# Design review: a minibinder for an SMP-30/gluconolactonase/LRE family protein

The target is an SMP-30/gluconolactonase/LRE family protein from Alphaproteobacteria. Its binding site is built mostly from loops and strands, with hydrophobic patches set among charged residues.

Target sequence: MAAYSRDCMIQRDMANPHVIAVRCVAPVGALLGEGPIWDPRIDRLIFVDIKGGKIFVHDPETETTEAIAAPWMVSALGLRRRGGYVCASKEGFGRLSIENGAVILDPIVNPEANIPRNRFNDGKVDLAGGFWAGTMDDADVGAAAGAWWRLSPSGAAARIDDGFHVTNGPAFDADRGVVYFTDSARRIVFSAECAADGFRDKRVFAEFAESDGYPDGMDIDREGCLWIAFWDGACVRRLSPAGKRLEETPLPVPRPTSIALVGDRAFVTSARIGLSAEQKAAHPLSGGLFELELAAPLSAEPKYFEG

Starting binder, 77 residues: MSVLERIKEFLSDGSLEKLEEIKEMLRKMGASPEEVYEVLDELMDYAEEVMAENPPDDPRYLSAKKSVRKYNFSFRF

Backbone model:
């Protein structure tokens, strides 16, 4: 008994992967599911369908999901200290709440109001109480017209980088003072040193081959490892702070889009947009929300927008 | 210009501007986001059928391939 228990624990700890199970927990058929965040104030996973104009509220305990109509192209959400959420949408940065089953959006500023073809894509609350969100040319992902913007707690928007095709991330490692962010069309993840109003010393962290798919949304775990969903890669990959691939988890859909770590679970959004009829028939759960069961809790502490 | 004319132009040269015009015309006709993308998916299915029915050096194949590549690339992420 003791020998088997000790051997099993040692073997399991050293050999077993972190992800021990994968399943679809909400087959919602999102056109472009994205932006998953965990709201510990209400114990719900919130995610968006950018192209479908919806916000989903998922209860993992009951496995129920509410779909709520949203303003056009809400693409990223962050927790707001004072309640509700900070968001990026076609109308720029705003404050968002869900009241009586309806989305209320209170605009703050649109730093790209003069670029009507651009939209926001991914975003995350940073380590200094601000909110990053990136833009892209919504009609031509081959155009380097995207920028990274930071919304300060005071409501001012500042451009912190540009020349991007498809902006994804960021992920913030508080212990190392590192931010990661992606140009998905180039298959490049950058890293940089965090700074109060942006970053410095940007460098290539990881570069992926065509056979890998496209690095999409990401999250950081409490060990500083980066979890990345791969569009057209049908998987999530875990990378060390040195860029080493530690783990790959297949998904039953070609277009995983983003990931949020929540205790001993992870939630992965996906897309069905642009799939052929054959691909949709082969992958009927495309656009669903997937839950990954983890062998141990890995989520980092939540971050809050302070405006 | 009609939706059909925009479709023919997109399929002939892969114009992203014509694709955006098709999306906007469908929205103005009252299509939901899901309906817009289902129409676009049907257009791409047709273009793939054109590719399947023609040799790779045929102008019809080349035009359809260009349209499929532009659509798939433009609606990723």
């Amino acid at each position: 008994m003791a020998a088997y228990s000790r051997d099993c624990m040692i073997q399991r700890d050293m050999a077993n992967p972190h992800v021990i199970a994968v399943r679809c927990v909400a087959p919602v058929g999102a056109l472009l599911g994205e932006g998953p965040i965990w709201d510990p104030r209400i114990d719900r996973l919130i995610f968006v369908d950018i192209k479908g104009g919806k916000i989903f509220v998922h209860d993992p305990e009951t496995e129920t999901t509410e779909a709520i109509a949203a303003p056009w192209m809400v693409s990223a959400l962050g927790l707001r200290r004072r309640g509700g959420y900070v968001c990026a949408s076609k109308e720029g940065f705003g404050r968002l709440s869900i009241e009586n089953g309806a989305v209320i959006l209170d605009p703050i500023v649109n730093p790209e109001a003069n670029i009507p073809r651009n939209r926001f894509n991914d975003g995350k609350v940073d380590l200094a109480g601000g909110f990053w969100a990136g833009t892209m040319d919504d009609a031509d992902v081959g155009a380097a017209a995207g920028a990274w913007w930071r919304l300060s707690p005071s409501g001012a928007a500042a451009r912190i980088d540009d020349g991007f095709h498809v902006t994804n991330g960021p992920a913030f490692d508080a212990d190392r003072g590192v931010v990661y962010f992606t140009d998905s069309a180039r298959r490049i993840v950058f890293s940089a040193e965090c700074a109060a109003d942006g970053f410095r010393d940007k460098r290539v962290f990881a570069e992926f081959a065509e056979s890998d798919g496209y690095p999409d949304g990401m999250d950081i775990d409490r060990e500083g490892c980066l979890w990345i969903a791969f569009w057209d890669g049908a998987c999530v990959r875990r990378l060390s702070p040195a860029g080493k691939r530690l783990e790959e988890t297949p998904l039953p859909v070609p277009r995983p889009t983003s990931i949020a770590l929540v205790g001993d679970r992870a939630f992965v959004t996906s897309a069905r947009i642009g799939l052929s009829a054959e691909q949709k028939a082969a992958h009927p759960l495309s656009g669903g929300l997937f839950e990954l069961e983890l062998a141990a809790p890995l989520s980092a502490e939540p971050k809050y927008f302070e405006g | 210009m009609s939706v059909l004319e925009r479709i023919k132009e997109f399929l002939s040269d892969g114009s992203l501007e014509k694709l955006e015009e098709i999306k906007e015309m469908l929205r103005k006709m009252g299509a939901s986001p899901e309906e817009v993308y289902e129409v676009l998916d049907e257009l791409m299915d047709y273009a793939e059928e054109v590719m399947a029915e023609n040799p790779p050096d045929d102008p019809r194949y080349l035009s359809a391939k260009k349209s499929v590549r532009k659509y798939n690339f433009s609606f990723r992420f």

Every structure and outcome described here is computed, and none has been measured. Each candidate is made from the incumbent, the best design so far, and ranked against it.

## Helix 3 and the C-terminal end

The first candidate is Y37F, in binder helix 3, where the tyrosine rests against target L31, K51 and I273. It ranks worse than the incumbent. The binder can no longer be placed with confidence, so there are no new contacts to read. Phenylalanine lacks only the hydroxyl, which suggests that this group matters, though the contacts do not show why.

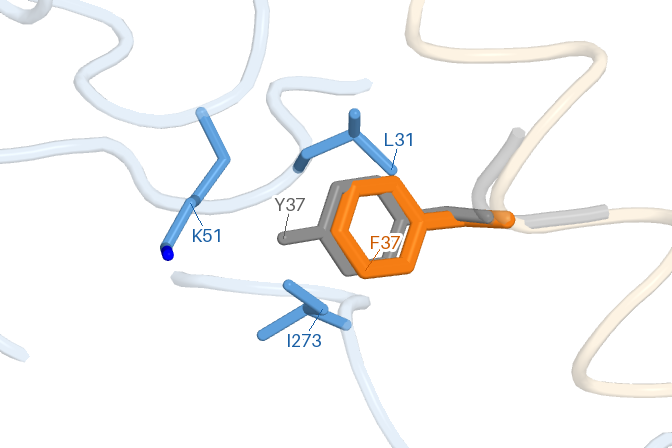
Y37F near target L31, K51 and I273, with the old side chain in gray, the new one in orange and target residues in blue. Throughout, dashed lines are the polar contacts of just the one model drawn; the text goes by what most predictions agree on, which may be fewer bonds.

R76N edits the binder's terminal loop. The arginine lies against target Y214 and W231, hydrogen-bonds to Y214, and forms a salt bridge with D232 while sitting near the positive R255. The candidate ranks about level, so the incumbent stays. Asparagine only grazes target R119, M136, V141 and W231, and binder F77 loses its backbone hydrogen bond to R119. The arginine's contacts may be worth little overall, perhaps because repulsion offsets them.

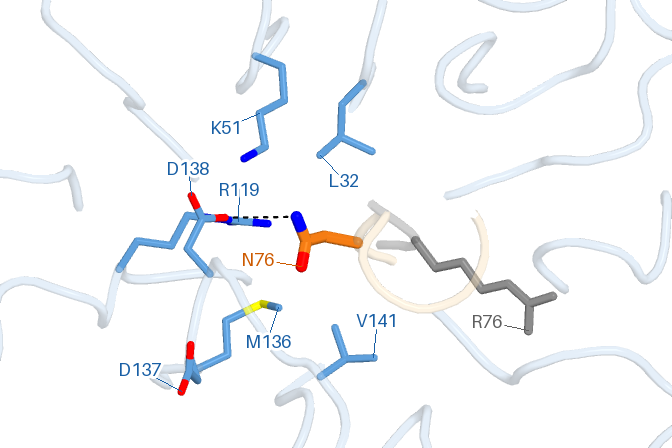
R76N among target residues including R119, M136, D138 and V141.

Y37D puts an acid in place of the ring that meets target L31, K51 and I273. This ranks far worse, and no reliable placement emerges. Aspartate could in principle pair with the lysine, but it is probably too short and polar to cover the leucine and isoleucine.

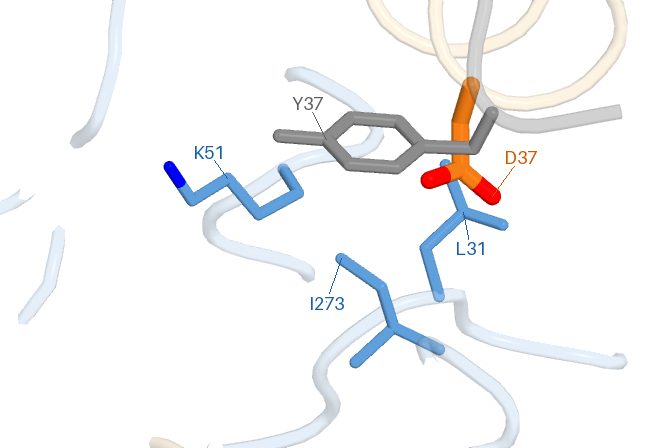
Y37D beside target L31, K51 and I273.

In binder helix 4, F75V shrinks a side chain that leans on target I273. The candidate ranks far better and becomes the incumbent. Valine keeps I273 and also meets G274. Binder R76 gains contact with target V141, and binder F77 with target D216. Binder K23 no longer sits near the similarly charged target K51, while binder S74 loses its hydrogen bond to the backbone of target A139. A compact hydrophobe plausibly lets this end of the binder settle more comfortably.

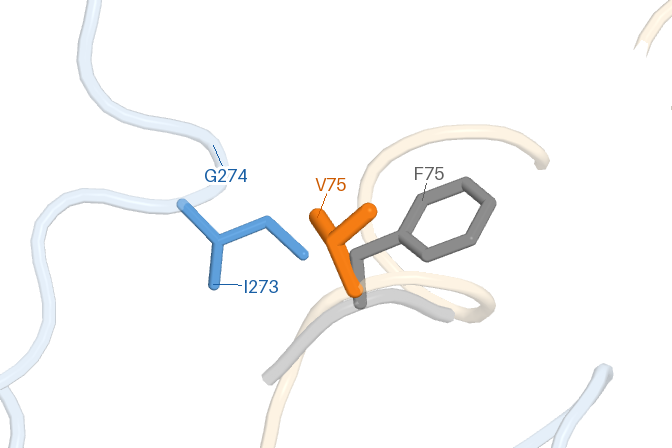
F75V with target I273 and G274.

## Polar contacts and the terminal pocket

E34T changes a helix 3 glutamate that pairs with target K54 but also lies near the acidic D49. The result ranks worse. Threonine just brushes target L31 and R272, and the binder gives up contacts elsewhere with target A139, G142 and G274. The salt bridge seems to be worth more than relief from the nearby acid.

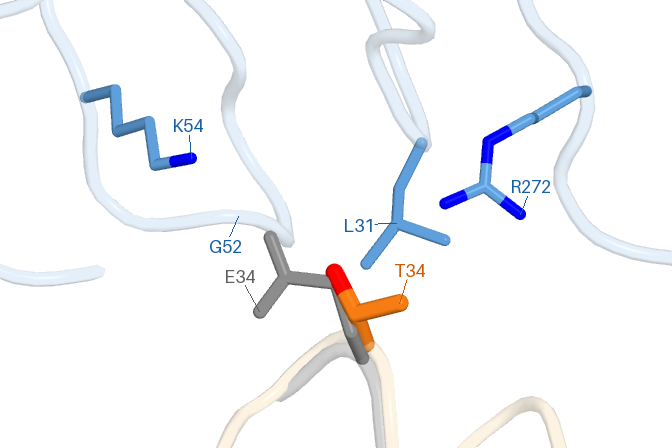
Binder edit E34T with target L31, G52, K54 and R272.

The next candidate carries S74E, at a helix 4 serine that sits against target A139. It ranks worse than the incumbent. Glutamate forms a salt bridge with target K51, but binder E20 parts from target A139, and binder F73 from target G142. The longer side chain may gain its partner at the expense of the fit along this loop.

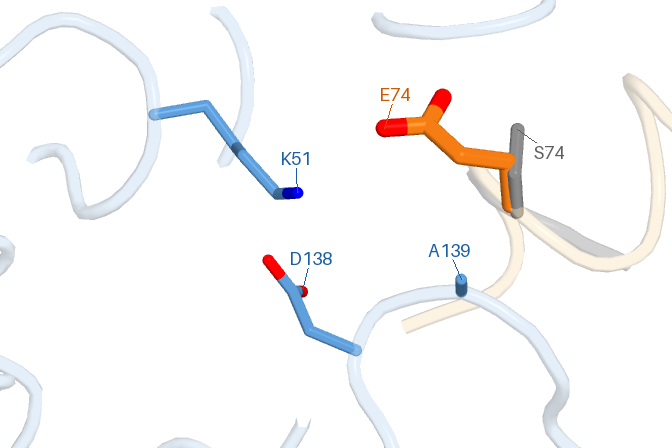
S74E near target K51, D138 and A139.

F77R replaces the binder's last residue, whose ring nestles among target V166, S184, Y214, D216 and W231 while its backbone hydrogen-bonds to R119. With this edit the design ranks far worse. Arginine keeps target Y214 and W231, forms salt bridges with target E34 and D216, and makes a backbone hydrogen bond with A185. However, it loses V166 and S184 and brings positive charge near R119. The new ion pairs apparently cannot replace the fit of the aromatic ring.

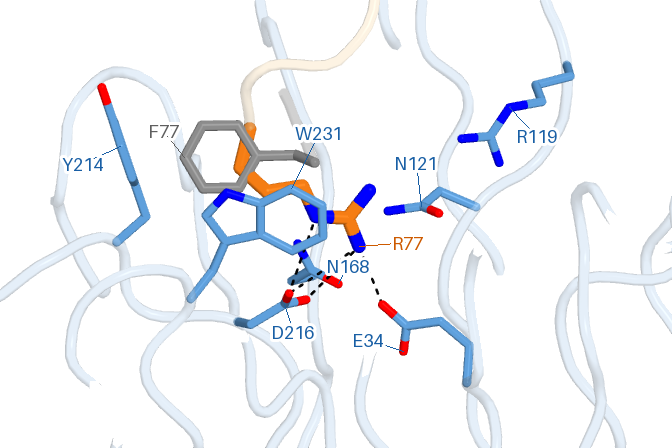
F77R, with the old binder laid onto the new pose, among target residues including E34, R119, Y214, D216 and W231.

## The target loops around R272 and A139

E38D shortens a helix 3 glutamate that has no lasting contact with the target. It ranks better, and the edit joins F75V in the incumbent. Aspartate forms salt bridges with target R272 and K280. Nearby, binder D41 now touches target G274 and hydrogen-bonds to its backbone, and binder E34 meets target L31, although some packing elsewhere is lost. Since the charge is unchanged, the gain probably comes from where the shorter side chain holds it.

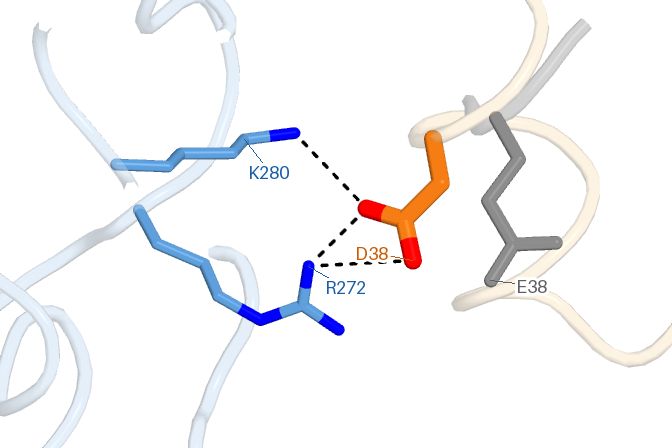
E38D with target R272 and K280.

S74H sets a ring where the binder's serine touches target A139. This candidate ranks far worse. Histidine keeps that contact and hydrogen-bonds to the backbone of target D138 and A139. Across the interface, however, binder D38 loses its salt bridge to target K280, and binder D41 its packing against G274 and K280. Extra bulk at one loop may shift the binder away from the other.

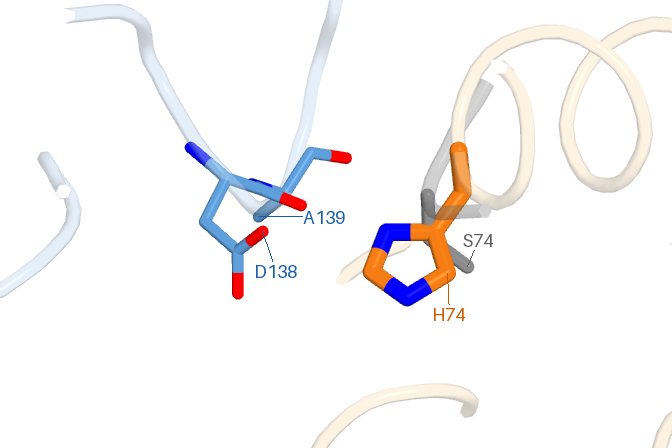
S74H beside target D138 and A139.

D38Y exchanges the binder aspartate paired with target R272 and K280 for an aromatic residue. The design ranks far worse for it. Tyrosine finds no stable partner, and binder D41 loses its hold on target G274. The likely cost is the loss of charge pairing that also steadies the neighbouring turn of the helix.

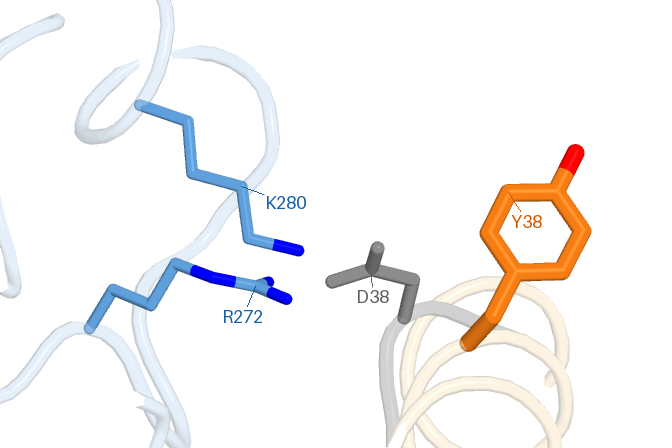
D38Y with target R272 and K280.

K70Q removes the charge from a helix 4 residue that only skims target A139. The candidate ranks better and takes over as incumbent, keeping F75V and E38D. Glutamine hydrogen-bonds to the A139 backbone, and binder L16 also comes to rest on that alanine, while binder R76 loses its packing against target Y214. A neutral amide seems well suited to the exposed backbone of this loop.

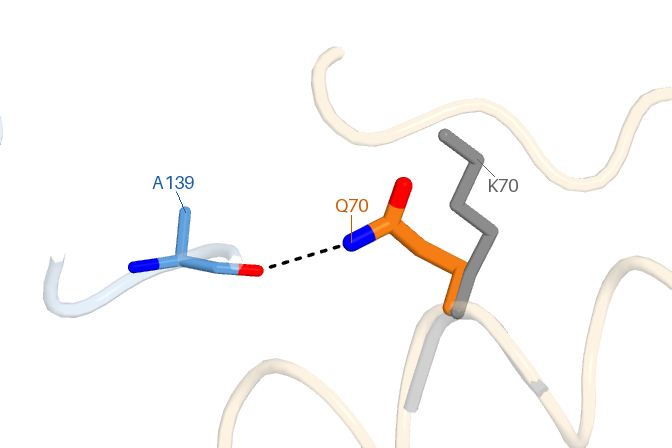
K70Q next to target A139.

D38Y is now made on this incumbent, again replacing the acid that engages target R272 and K280. It ranks far worse here too. Tyrosine makes no persistent contact, and binder D41 loses its backbone hydrogen bond to target G274 and its packing against G274 and K280. The repeat supports the inference that this basic patch favors a well-placed acid.

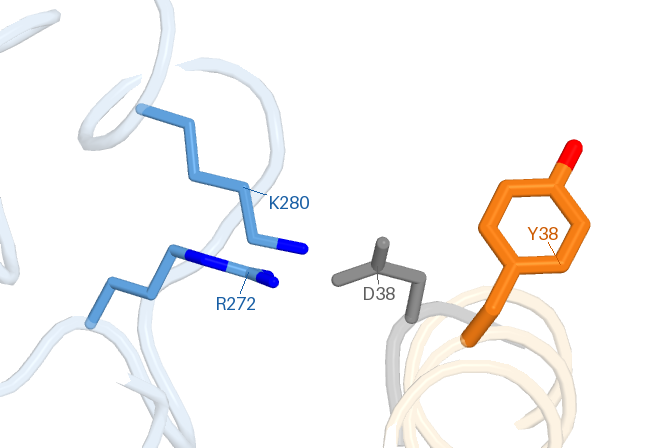
D38Y in the binder carrying Q70, with target R272 and K280.

S74H also returns, with the serine still lying against target A139. This time it ranks worse. Histidine hydrogen-bonds to the A139 backbone, but binder Q70 loses its own bond there, and binder F73 its packing against target D140. Added contacts with target A277, Y214 and D216 do not make up the difference. Together with S74E, this suggests that larger side chains at position 74 disturb the surrounding fit.

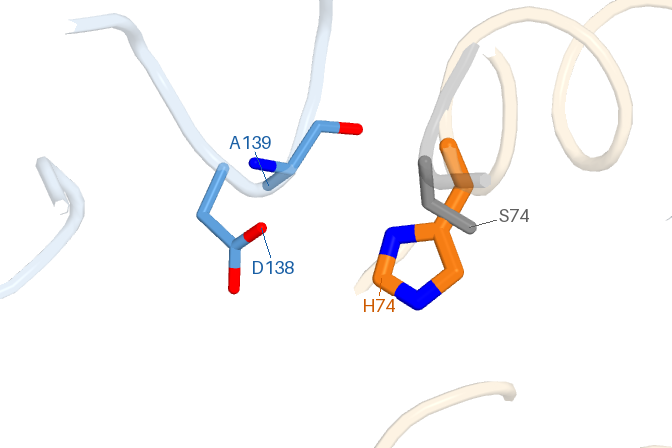
S74H in the binder carrying Q70, with target D138 and A139.

## Helix 2 and the terminal loop

K18N alters a residue in binder helix 2 that makes no regular contact with the target. The ranking is essentially unchanged, and the incumbent stands. Asparagine finds no partner either, as expected for a position outside the interface.

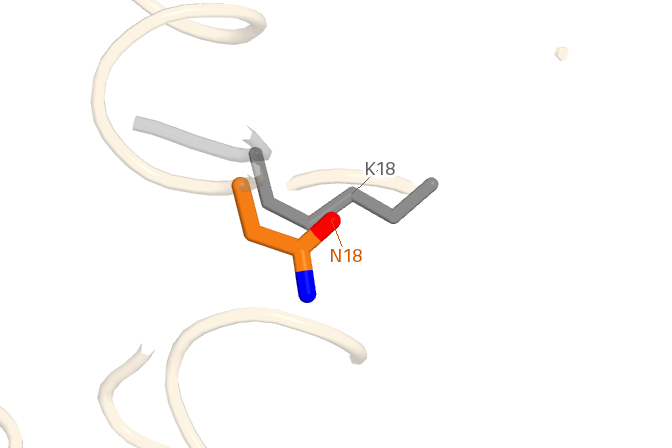
K18N, with no target residue close enough to be drawn.

F77S removes the binder ring seated among target V166, S184, Y214 and W231. The candidate ranks worse. Serine touches target L32 and E34, hydrogen-bonds to that glutamate, and bonds through its backbone to N168. Binder R76 takes over the backbone bond to target R119. As with arginine, new polar contacts appear to be a poor exchange for aromatic packing.

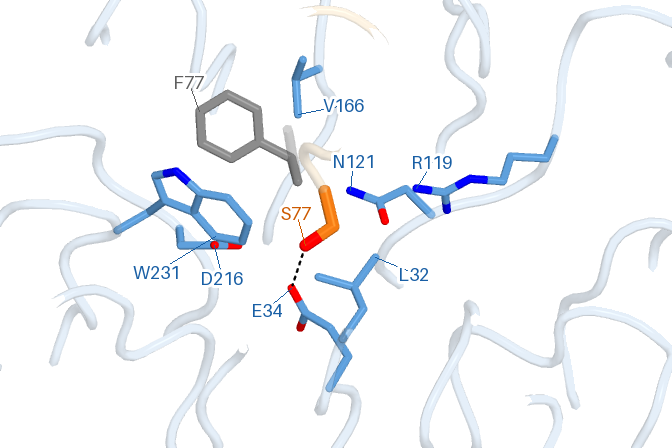
F77S among target residues including L32, E34, R119, V166 and W231.

## The whole interface

The best design is E38D+K70Q+F75V. It ranks far better than the starting binder, and its interface is predicted with confidence.

Final sequence: MSVLERIKEFLSDGSLEKLEEIKEMLRKMGASPEEVYDVLDELMDYAEEVMAENPPDDPRYLSAKKSVRQYNFSVRF

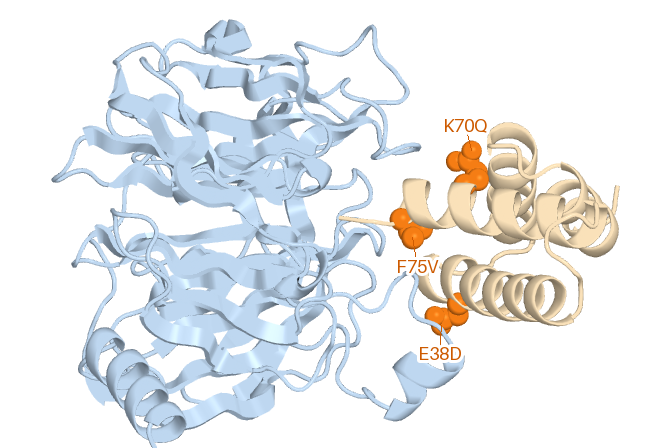
The final complex, with the target in pale blue, the binder in pale orange and the side chains that differ from the start as orange spheres.

On binder helix 3, the predictions favor tyrosine at 37 against target L31, K51 and I273, flanked by acids: glutamate at 34 for target K54, and aspartate at 38 for target R272 and K280. On helix 4 they favor glutamine at 70 for the target A139 backbone, a small serine at 74, and a compact valine at 75 against target I273. Binder position 77 does best with phenylalanine among target V166, S184, Y214 and W231. Binder D41, D45 and F73 also line the interface but are untested, while positions 18 and 76 tolerate asparagine without gain.

The edits to avoid, by these predictions, are those that replace binder Y37, remove the acids at 34 or 38, enlarge 74, or make 77 polar. A new salt bridge or hydrogen bond does not by itself improve predicted binding, so each is best weighed against the contacts it displaces.